Fitting a nanobody to a ferredoxin-type domain

How does a binder grip a surface made mostly of loops, where nonpolar side chains, exposed backbone and charges lie side by side? It must cover the greasy parts without stranding polar groups away from water or a partner. That is the problem posed by this site on a 2Fe-2S ferredoxin-type domain-containing protein from Actinomycetes.

Target: MPRFRLRRPEPAPAASSEGRFEVELRRSGRTVAVPPGVTVLDAIRARGVEIESMCRSGICGSCQTRVLAGRVEHRDGFLTEEERERFMTPCVSRAPAGERIVLDL

Starting nanobody: QVQLVESGGGLVQAGGSLRLSCAASGFTYSIKRMHWYRQAPGKEREWVAAIHAKTGETHYADSVKGRFTISRDNAKNTVYLQMNSLKPEDTAVYYCNVQAIDDDDRVEHYWGQGTQVTVSA

Computed backbone of the complex, before any changes:
């Protein structure tokens, strides 16, 4: 009796358990909501704010952004521990649900 | 004054190789990463490769893995891109990018003017 796994792919990892938080963009004067399943990078770009990044996987470091306030959940594979003290990678890293982080953007 | 000078571009047949160079000078701040980007006509600029200035760790876009190698000469403050097994799809203007962090922890990106790479079939 074969167990046939047809047309029911497993849910995408990492997107479903995260909460909504806010990102204040200090230099552009905008506040952006980041819902579950949306990266900080995509949320920022949807508001027309430019940021250097194209790898989108946290491996190139090009999106490294100064964090002015708030707690970050770091998920990148490229920043050093020293860098994570003051920076984040919006392409993969987030904040806890209900948090408000402030970026130098 | 910050300057990024790319060189090494040119015309090459498919399957050939080129080595790009980017000499960085005039930085008073800590260089954190050096990158290569490229832009084909009518397309968005895309990231190609990165090297971390302190650790030497490298990363590549999937489209160039196994064919391109980024490296750095710490003594000359120069980054290289060795491009092997070139394809017509690699035709683009290649840009050097330096990511630096100033004393106030501001992240700044500096761009070179670009060097043309053309790969003929």

Every structure and binding effect here comes from prediction rather than measurement. Numbering is sequential along each chain, and each trial starts from the best design so far.

Q: What does Q99S, in the binder's CDR3, do?

A: It is predicted to be harmless, and is not kept. Gln99 hydrogen-bonds to the target's Gln64 and Gly61 backbone. The shorter serine loses both, while binder His35 gains contact with target Cys60, which may compensate.

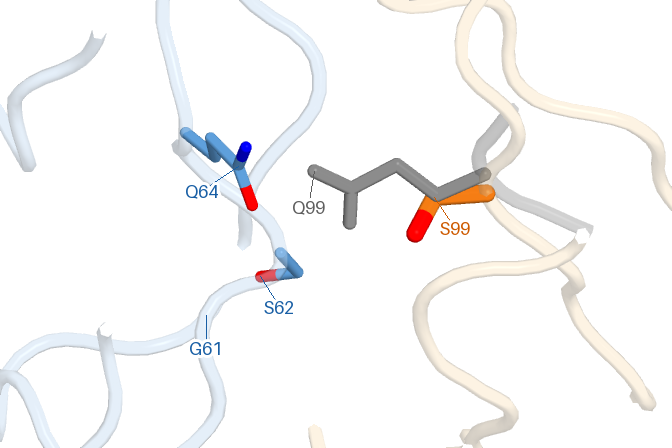
Q99S beside target Gly61, Ser62 and Gln64, with the old side chain gray, the new one orange and the target blue. The close-ups each come from a single predicted structure, whose polar contacts are dashed; the discussion ignores those that don't recur across predictions.

Q: What about H52N and H59M in CDR2, with D105V in CDR3?

A: Together they are predicted to be harmful. Both histidines lie against target Phe78, and His59 also hydrogen-bonds to the backbone of target Ile59. Asp105 forms a salt bridge with target Arg86, which valine cannot do. The variant's placement is uncertain, and no single replacement can be blamed.

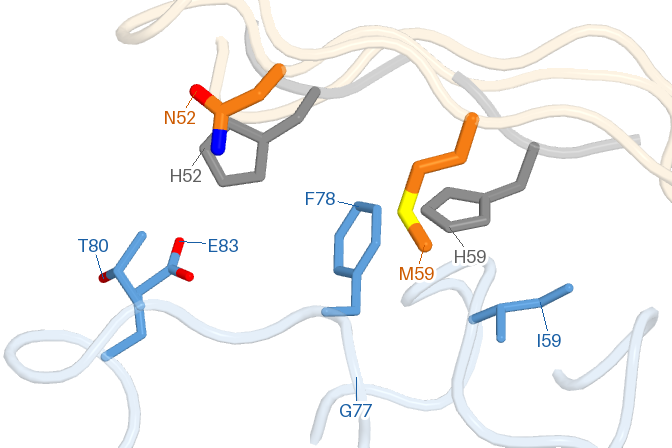
H59M and H52N near target Ile59, Phe78 and Glu83.

Q: Does reversing a CDR2 charge with E57K matter?

A: The prediction is that it is harmless. Glu57 rests against target Phe78 without a salt bridge, so its charge may matter little, though the lysine cannot be placed reliably. Glutamate stays.

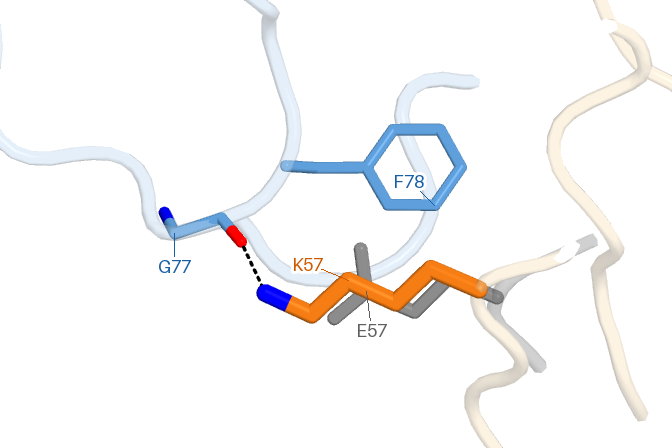
E57K beside target Gly77 and Phe78.

Q: How does T55L in CDR2 fare alongside I101N and H109D in CDR3?

A: This set is predicted to be harmful. Thr55 only grazes target Thr80, but Ile101 covers target Phe87, and His109 meets target Glu52 and Ser62. Losing nonpolar contact and putting an acid near Glu52 could both cost something, although the new geometry is unclear.

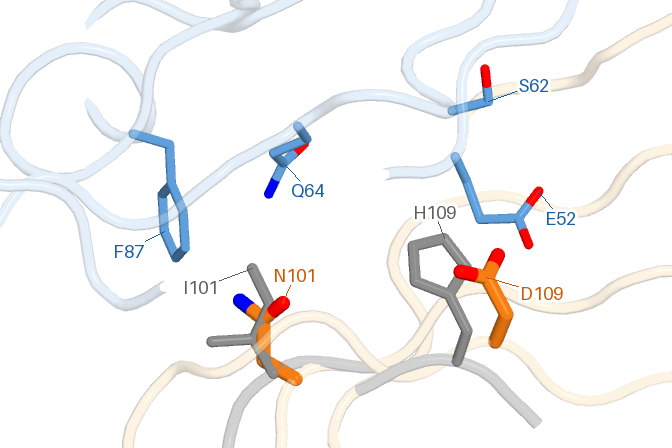
H109D and I101N with target Glu52, Ser62, Gln64 and Phe87.

Q: What if E57A shortens the CDR2 glutamate?

A: Alanine is predicted to be harmless, and is not adopted. The contact with target Phe78 goes, as does the packing of binder Asp105 against target Arg86. Neither seems essential here.

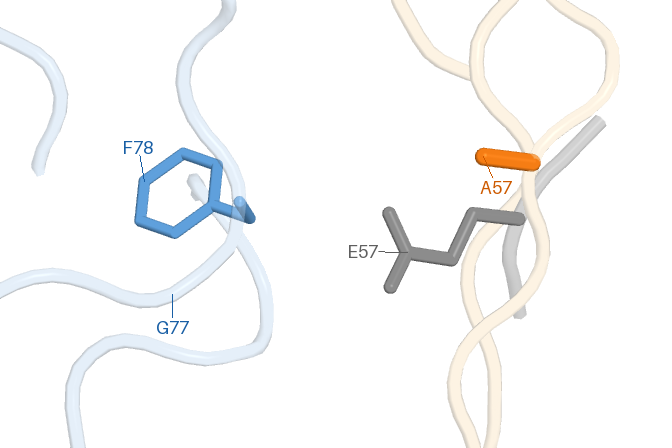
E57A near target Gly77 and Phe78.

Q: What happens with V107P in CDR3?

A: It is predicted to be helpful, and gives the best design so far. Valine sits against target Gln64 and Phe87, whereas proline only brushes Gln64. Binder His52 gains contact with target Thr80, and binder Gln99 loses its bond to Gln64. These contacts hardly explain the gain; proline's ring may hold the loop in a suitable shape.

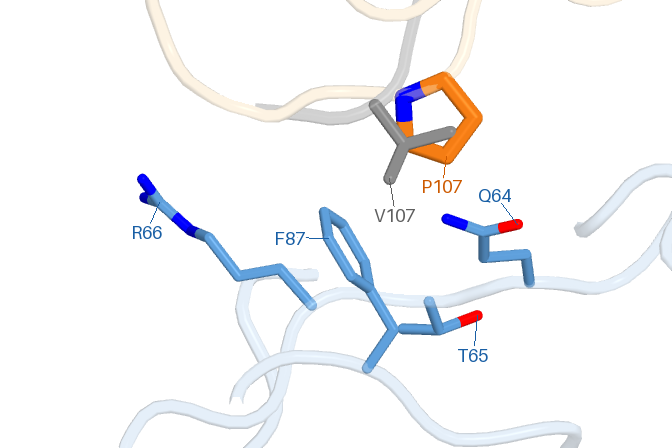
V107P among target Gln64, Thr65, Arg66 and Phe87.

Q: With proline in place, what does Q99L do in CDR3?

A: The replacement is predicted to be harmless, and is left behind. A hydrogen bond to the backbone of target Gly61 gives way to packing against target Gln64, apparently an even trade.

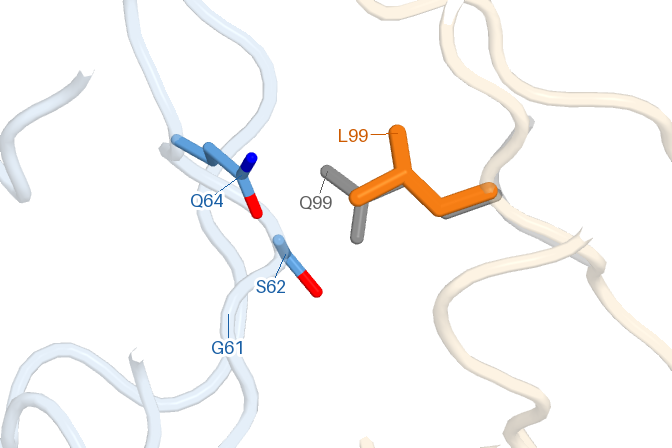
Q99L beside target Gly61, Ser62 and Gln64.

Q: What follows from R33L, H59I and H109Y, one in each CDR?

A: They are predicted to be very harmful. Arg33 bonds to the target's Gln64, Glu83 and Phe78 backbone. His59 covers target Ile59 and Phe78, and His109 bonds to the backbone of target Ser62. Much of the interface changes at once, and without a dependable model of the variant the cause stays open.

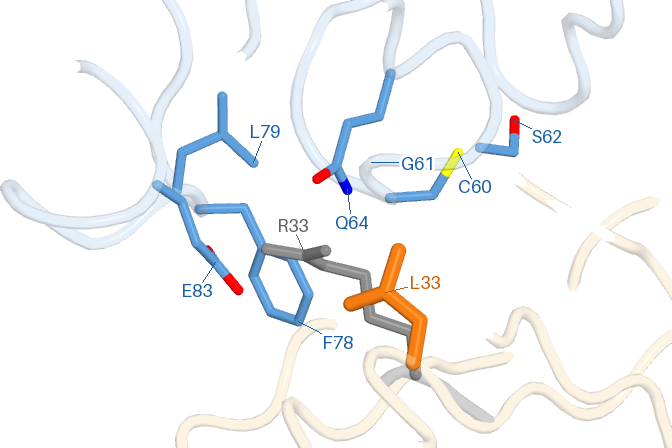
R33L with target Gly61, Gln64, Phe78 and Glu83.

Q: And Q99H, I101K and R106M, all in CDR3?

A: The combination is predicted to be strongly harmful. Gln99 bonds to target Gly61, Ile101 meets target Phe87, and Arg106 pairs with target Asp104, despite lying near the positive target Arg27. Adding charge beside Phe87 and removing a salt bridge are plausible costs, but the new contacts are unknown.

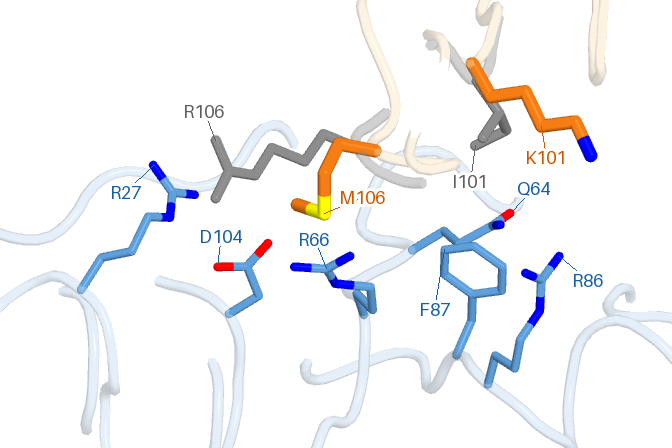
R106M and I101K laid onto the earlier design's pose, near target Arg27, Phe87 and Asp104.

Q: What does P107G do to CDR3?

A: Glycine is predicted to be very harmful, and leaves the binding position uncertain. Pro107 makes only a light contact with target Gln64, so lost packing seems insufficient as a reason. Proline beats valine and far outdoes flexible glycine, suggesting that backbone restraint matters here.

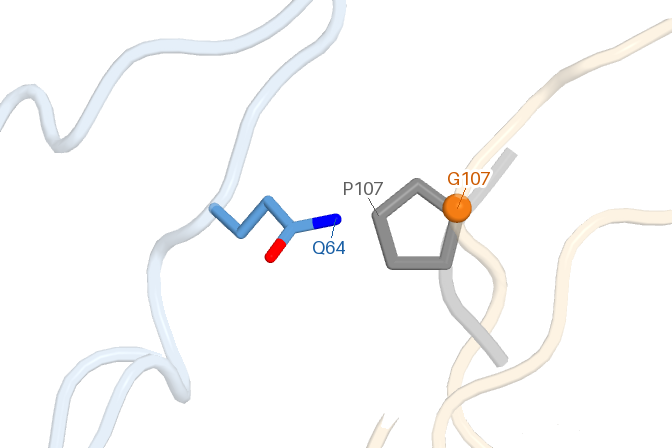
P107G beside target Gln64.

Q: How does the binder respond to D104Y in CDR3?

A: Tyrosine is predicted to be harmless, and is not retained. This position hydrogen-bonds to target Arg66 through backbone both before and after, which may be why the side chain matters little.

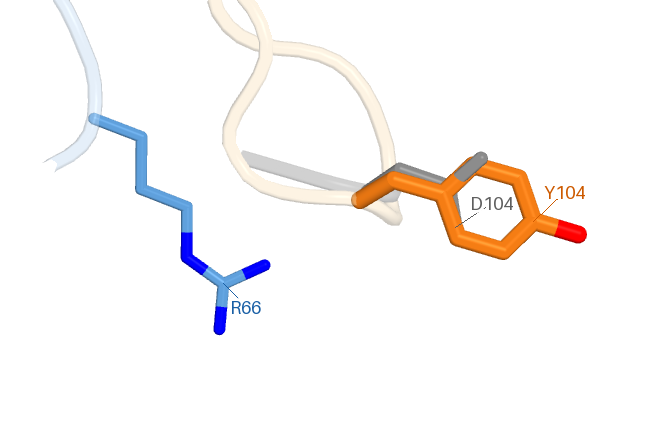
D104Y beside target Arg66.

Q: What about its neighbor, with D105M?

A: This is predicted to be harmless as well. Methionine gives up the salt bridge with target Arg86 but still lies against target Arg66 and Phe87, so the charge pair appears dispensable. Aspartate remains.

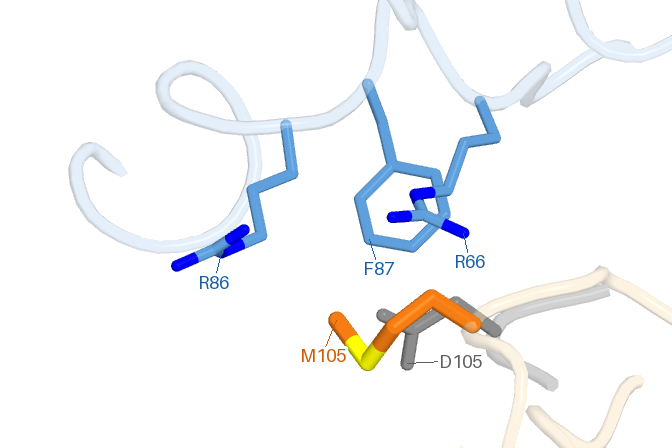
D105M with target Arg66, Arg86 and Phe87.

Q: What is the effect of A50L in CDR2?

A: Leucine is predicted to be harmful. Ala50 nestles against target Cys60 and Phe78 with just a methyl group. A larger side chain probably crowds that spot, though the variant's model is too uncertain to show it.

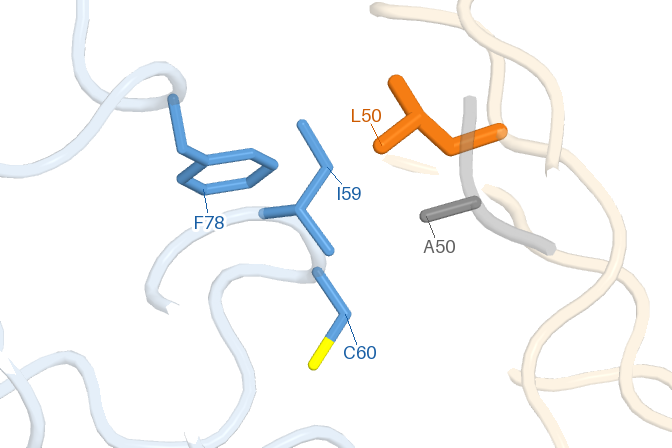
A50L near target Ile59, Cys60 and Phe78.

Q: What does K32L do in CDR1?

A: It is predicted to be helpful, and is carried forward. Lys32 has no consistent target partner, and leucine only skims target Gln64 and Glu83. Binder Gln99 gains a bond to the backbone of target Ser62, while binder Ala50 loses contact with target Cys60. The benefit may be indirect, through a small shift in how the binder sits.

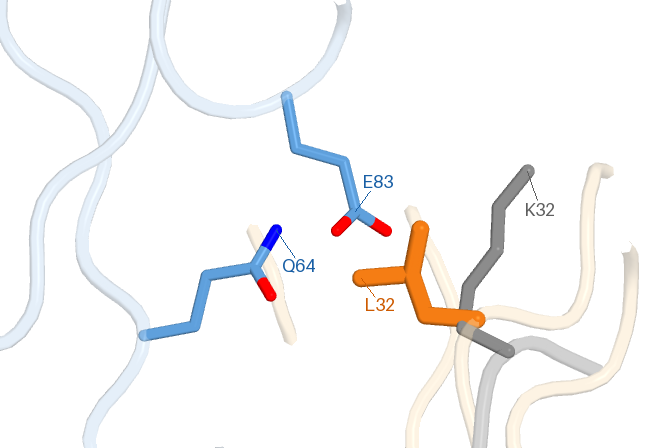
K32L near target Gln64 and Glu83.

Q: And R33S, next door in CDR1?

A: Serine is predicted to be helpful, and joins the best design so far. Arginine's salt bridge with target Glu83 and its hydrogen bonds vanish, leaving only contact with target Phe78. Binder Gln99 now bonds to and packs against target Gln64, and binder Ala50 regains target Cys60, although CDR2 loses some contact with target Phe78 and Thr80. A small residue may let its neighbors settle better, so even a well-connected side chain is worth testing.

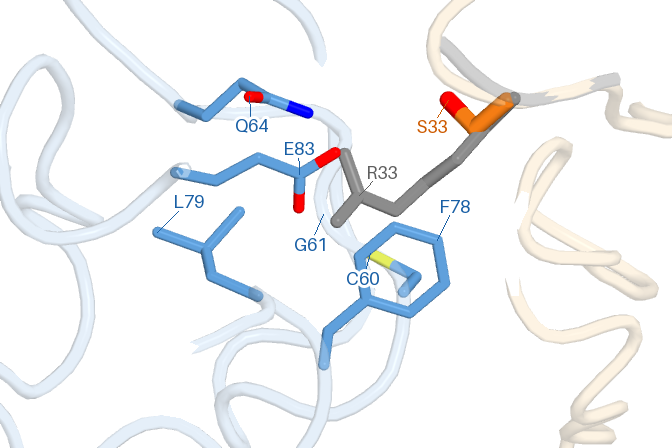
R33S among target Cys60, Gln64, Phe78 and Glu83.

Q: How does H109N fare in CDR3?

A: The replacement is predicted to be harmful. Asparagine keeps contact with target Glu52 but loses histidine's packing and backbone hydrogen bond at target Ser62. New contacts from binder Trp47 to target Met54 and binder Gln99 to Ser62 apparently do not make up for it.

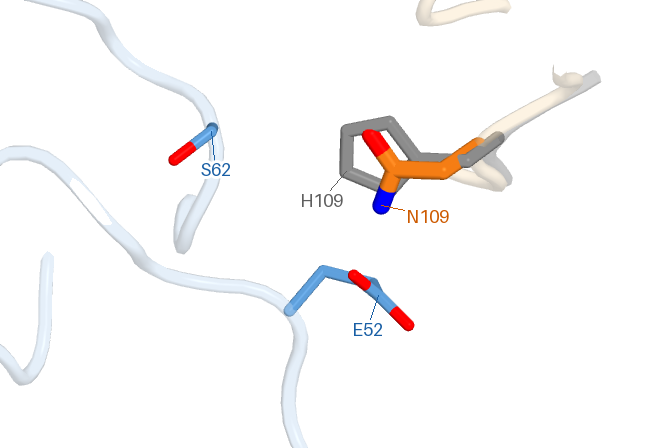
H109N beside target Glu52 and Ser62.

Q: What does Q99L do now that CDR1 has changed?

A: Again it is predicted to be harmless, and glutamine stays. Leucine gives up hydrogen bonds to target Gly61, Ser62 and Gln64 while still resting against Gln64. Such bonds may bring little net benefit, since forming them means giving up bonds to water.

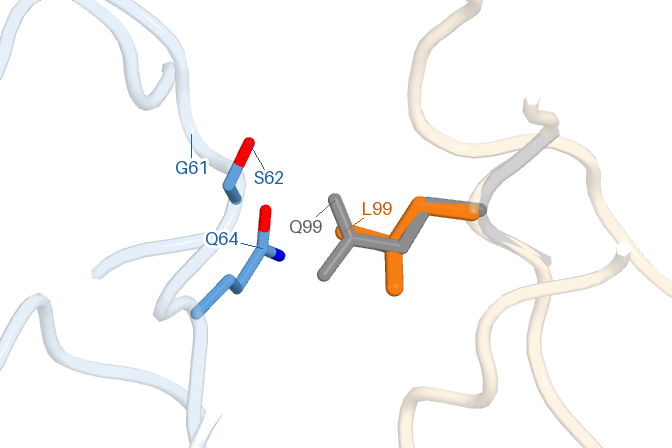
Q99L with target Gly61, Ser62 and Gln64.

Q: What comes of I51L in CDR2?

A: The swap is predicted to be harmless, and is not taken up. Both isomers only graze target Phe78, and a gained contact between binder Trp47 and target Met54 makes no evident difference.

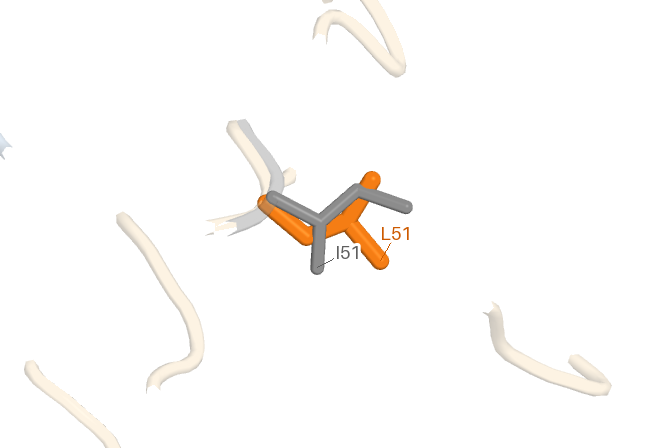
I51L, with no target residue close enough to draw.

Q: What about E57L in CDR2, with D103E and D104Y in CDR3?

A: Together they are predicted to be helpful, and all are kept. Glu57 by now only brushes target Gly77, whereas leucine lies against target Phe78. Position 103 has no steady partner either way, and position 104 keeps its backbone bond to target Arg66. Binder Leu32 and Asp105 gain packing against target Phe87, and binder Ala50 against Phe78, while Asp105 loses a salt bridge with Arg66. Better cover of both aromatic rings is a plausible reason, but no replacement can take sole credit.

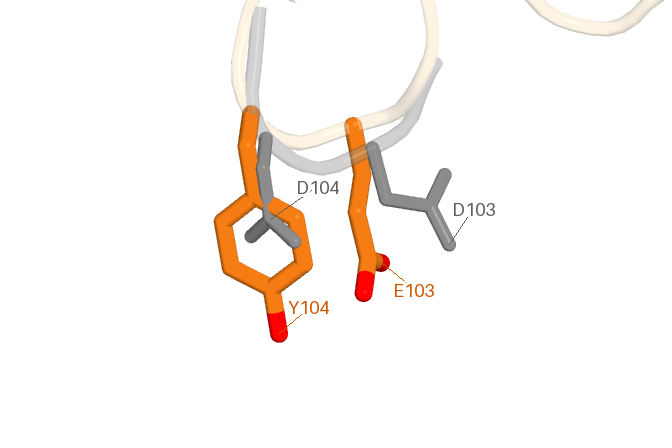
D104Y and D103E, with no target residue close enough to draw.

The overall best design carries K32L, R33S, E57L, D103E, D104Y and V107P. It is predicted to be far better than the start, with a confidently modelled interface.

Final nanobody: QVQLVESGGGLVQAGGSLRLSCAASGFTYSILSMHWYRQAPGKEREWVAAIHAKTGLTHYADSVKGRFTISRDNAKNTVYLQMNSLKPEDTAVYYCNVQAIDEYDRPEHYWGQGTQVTVSA

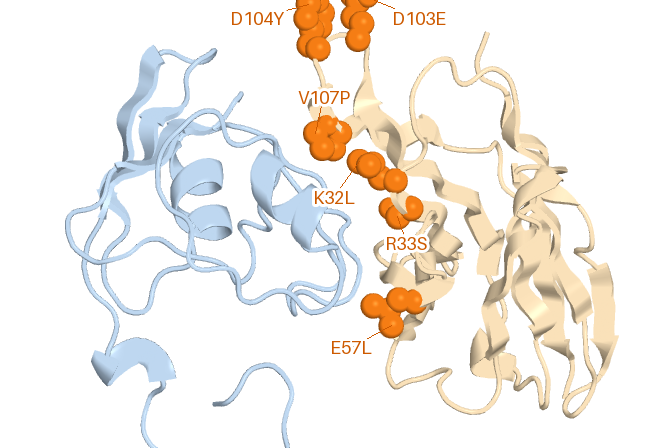
The final complex, with the target pale blue, the binder pale orange and side chains that differ from the start as orange spheres.

For this target, the predictions favor broad cover of its nonpolar residues. The binder's framework Tyr37 and Trp47 meet target Met54, with Trp47 extending over target Cys55, Ile59 and Cys60. Binder Ser33, Ala50, His52 and Leu57 surround target Phe78, while binder Leu32, Asp105 and Pro107 meet target Phe87.

They also favor small side chains at binder positions 33 and 50, leucine over lysine at 32, proline at 107, and histidine at 109 to reach the backbone of target Ser62. Binder Lys54 and Arg106 pair with target Glu82 and Asp104, though neither is tested alone, while binder positions 99, 104 and 105 tolerate quite different chemistry. The clearest things to avoid, by these predictions, are bulk at 50, glycine at 107 and a residue at 109 that lets go of Ser62.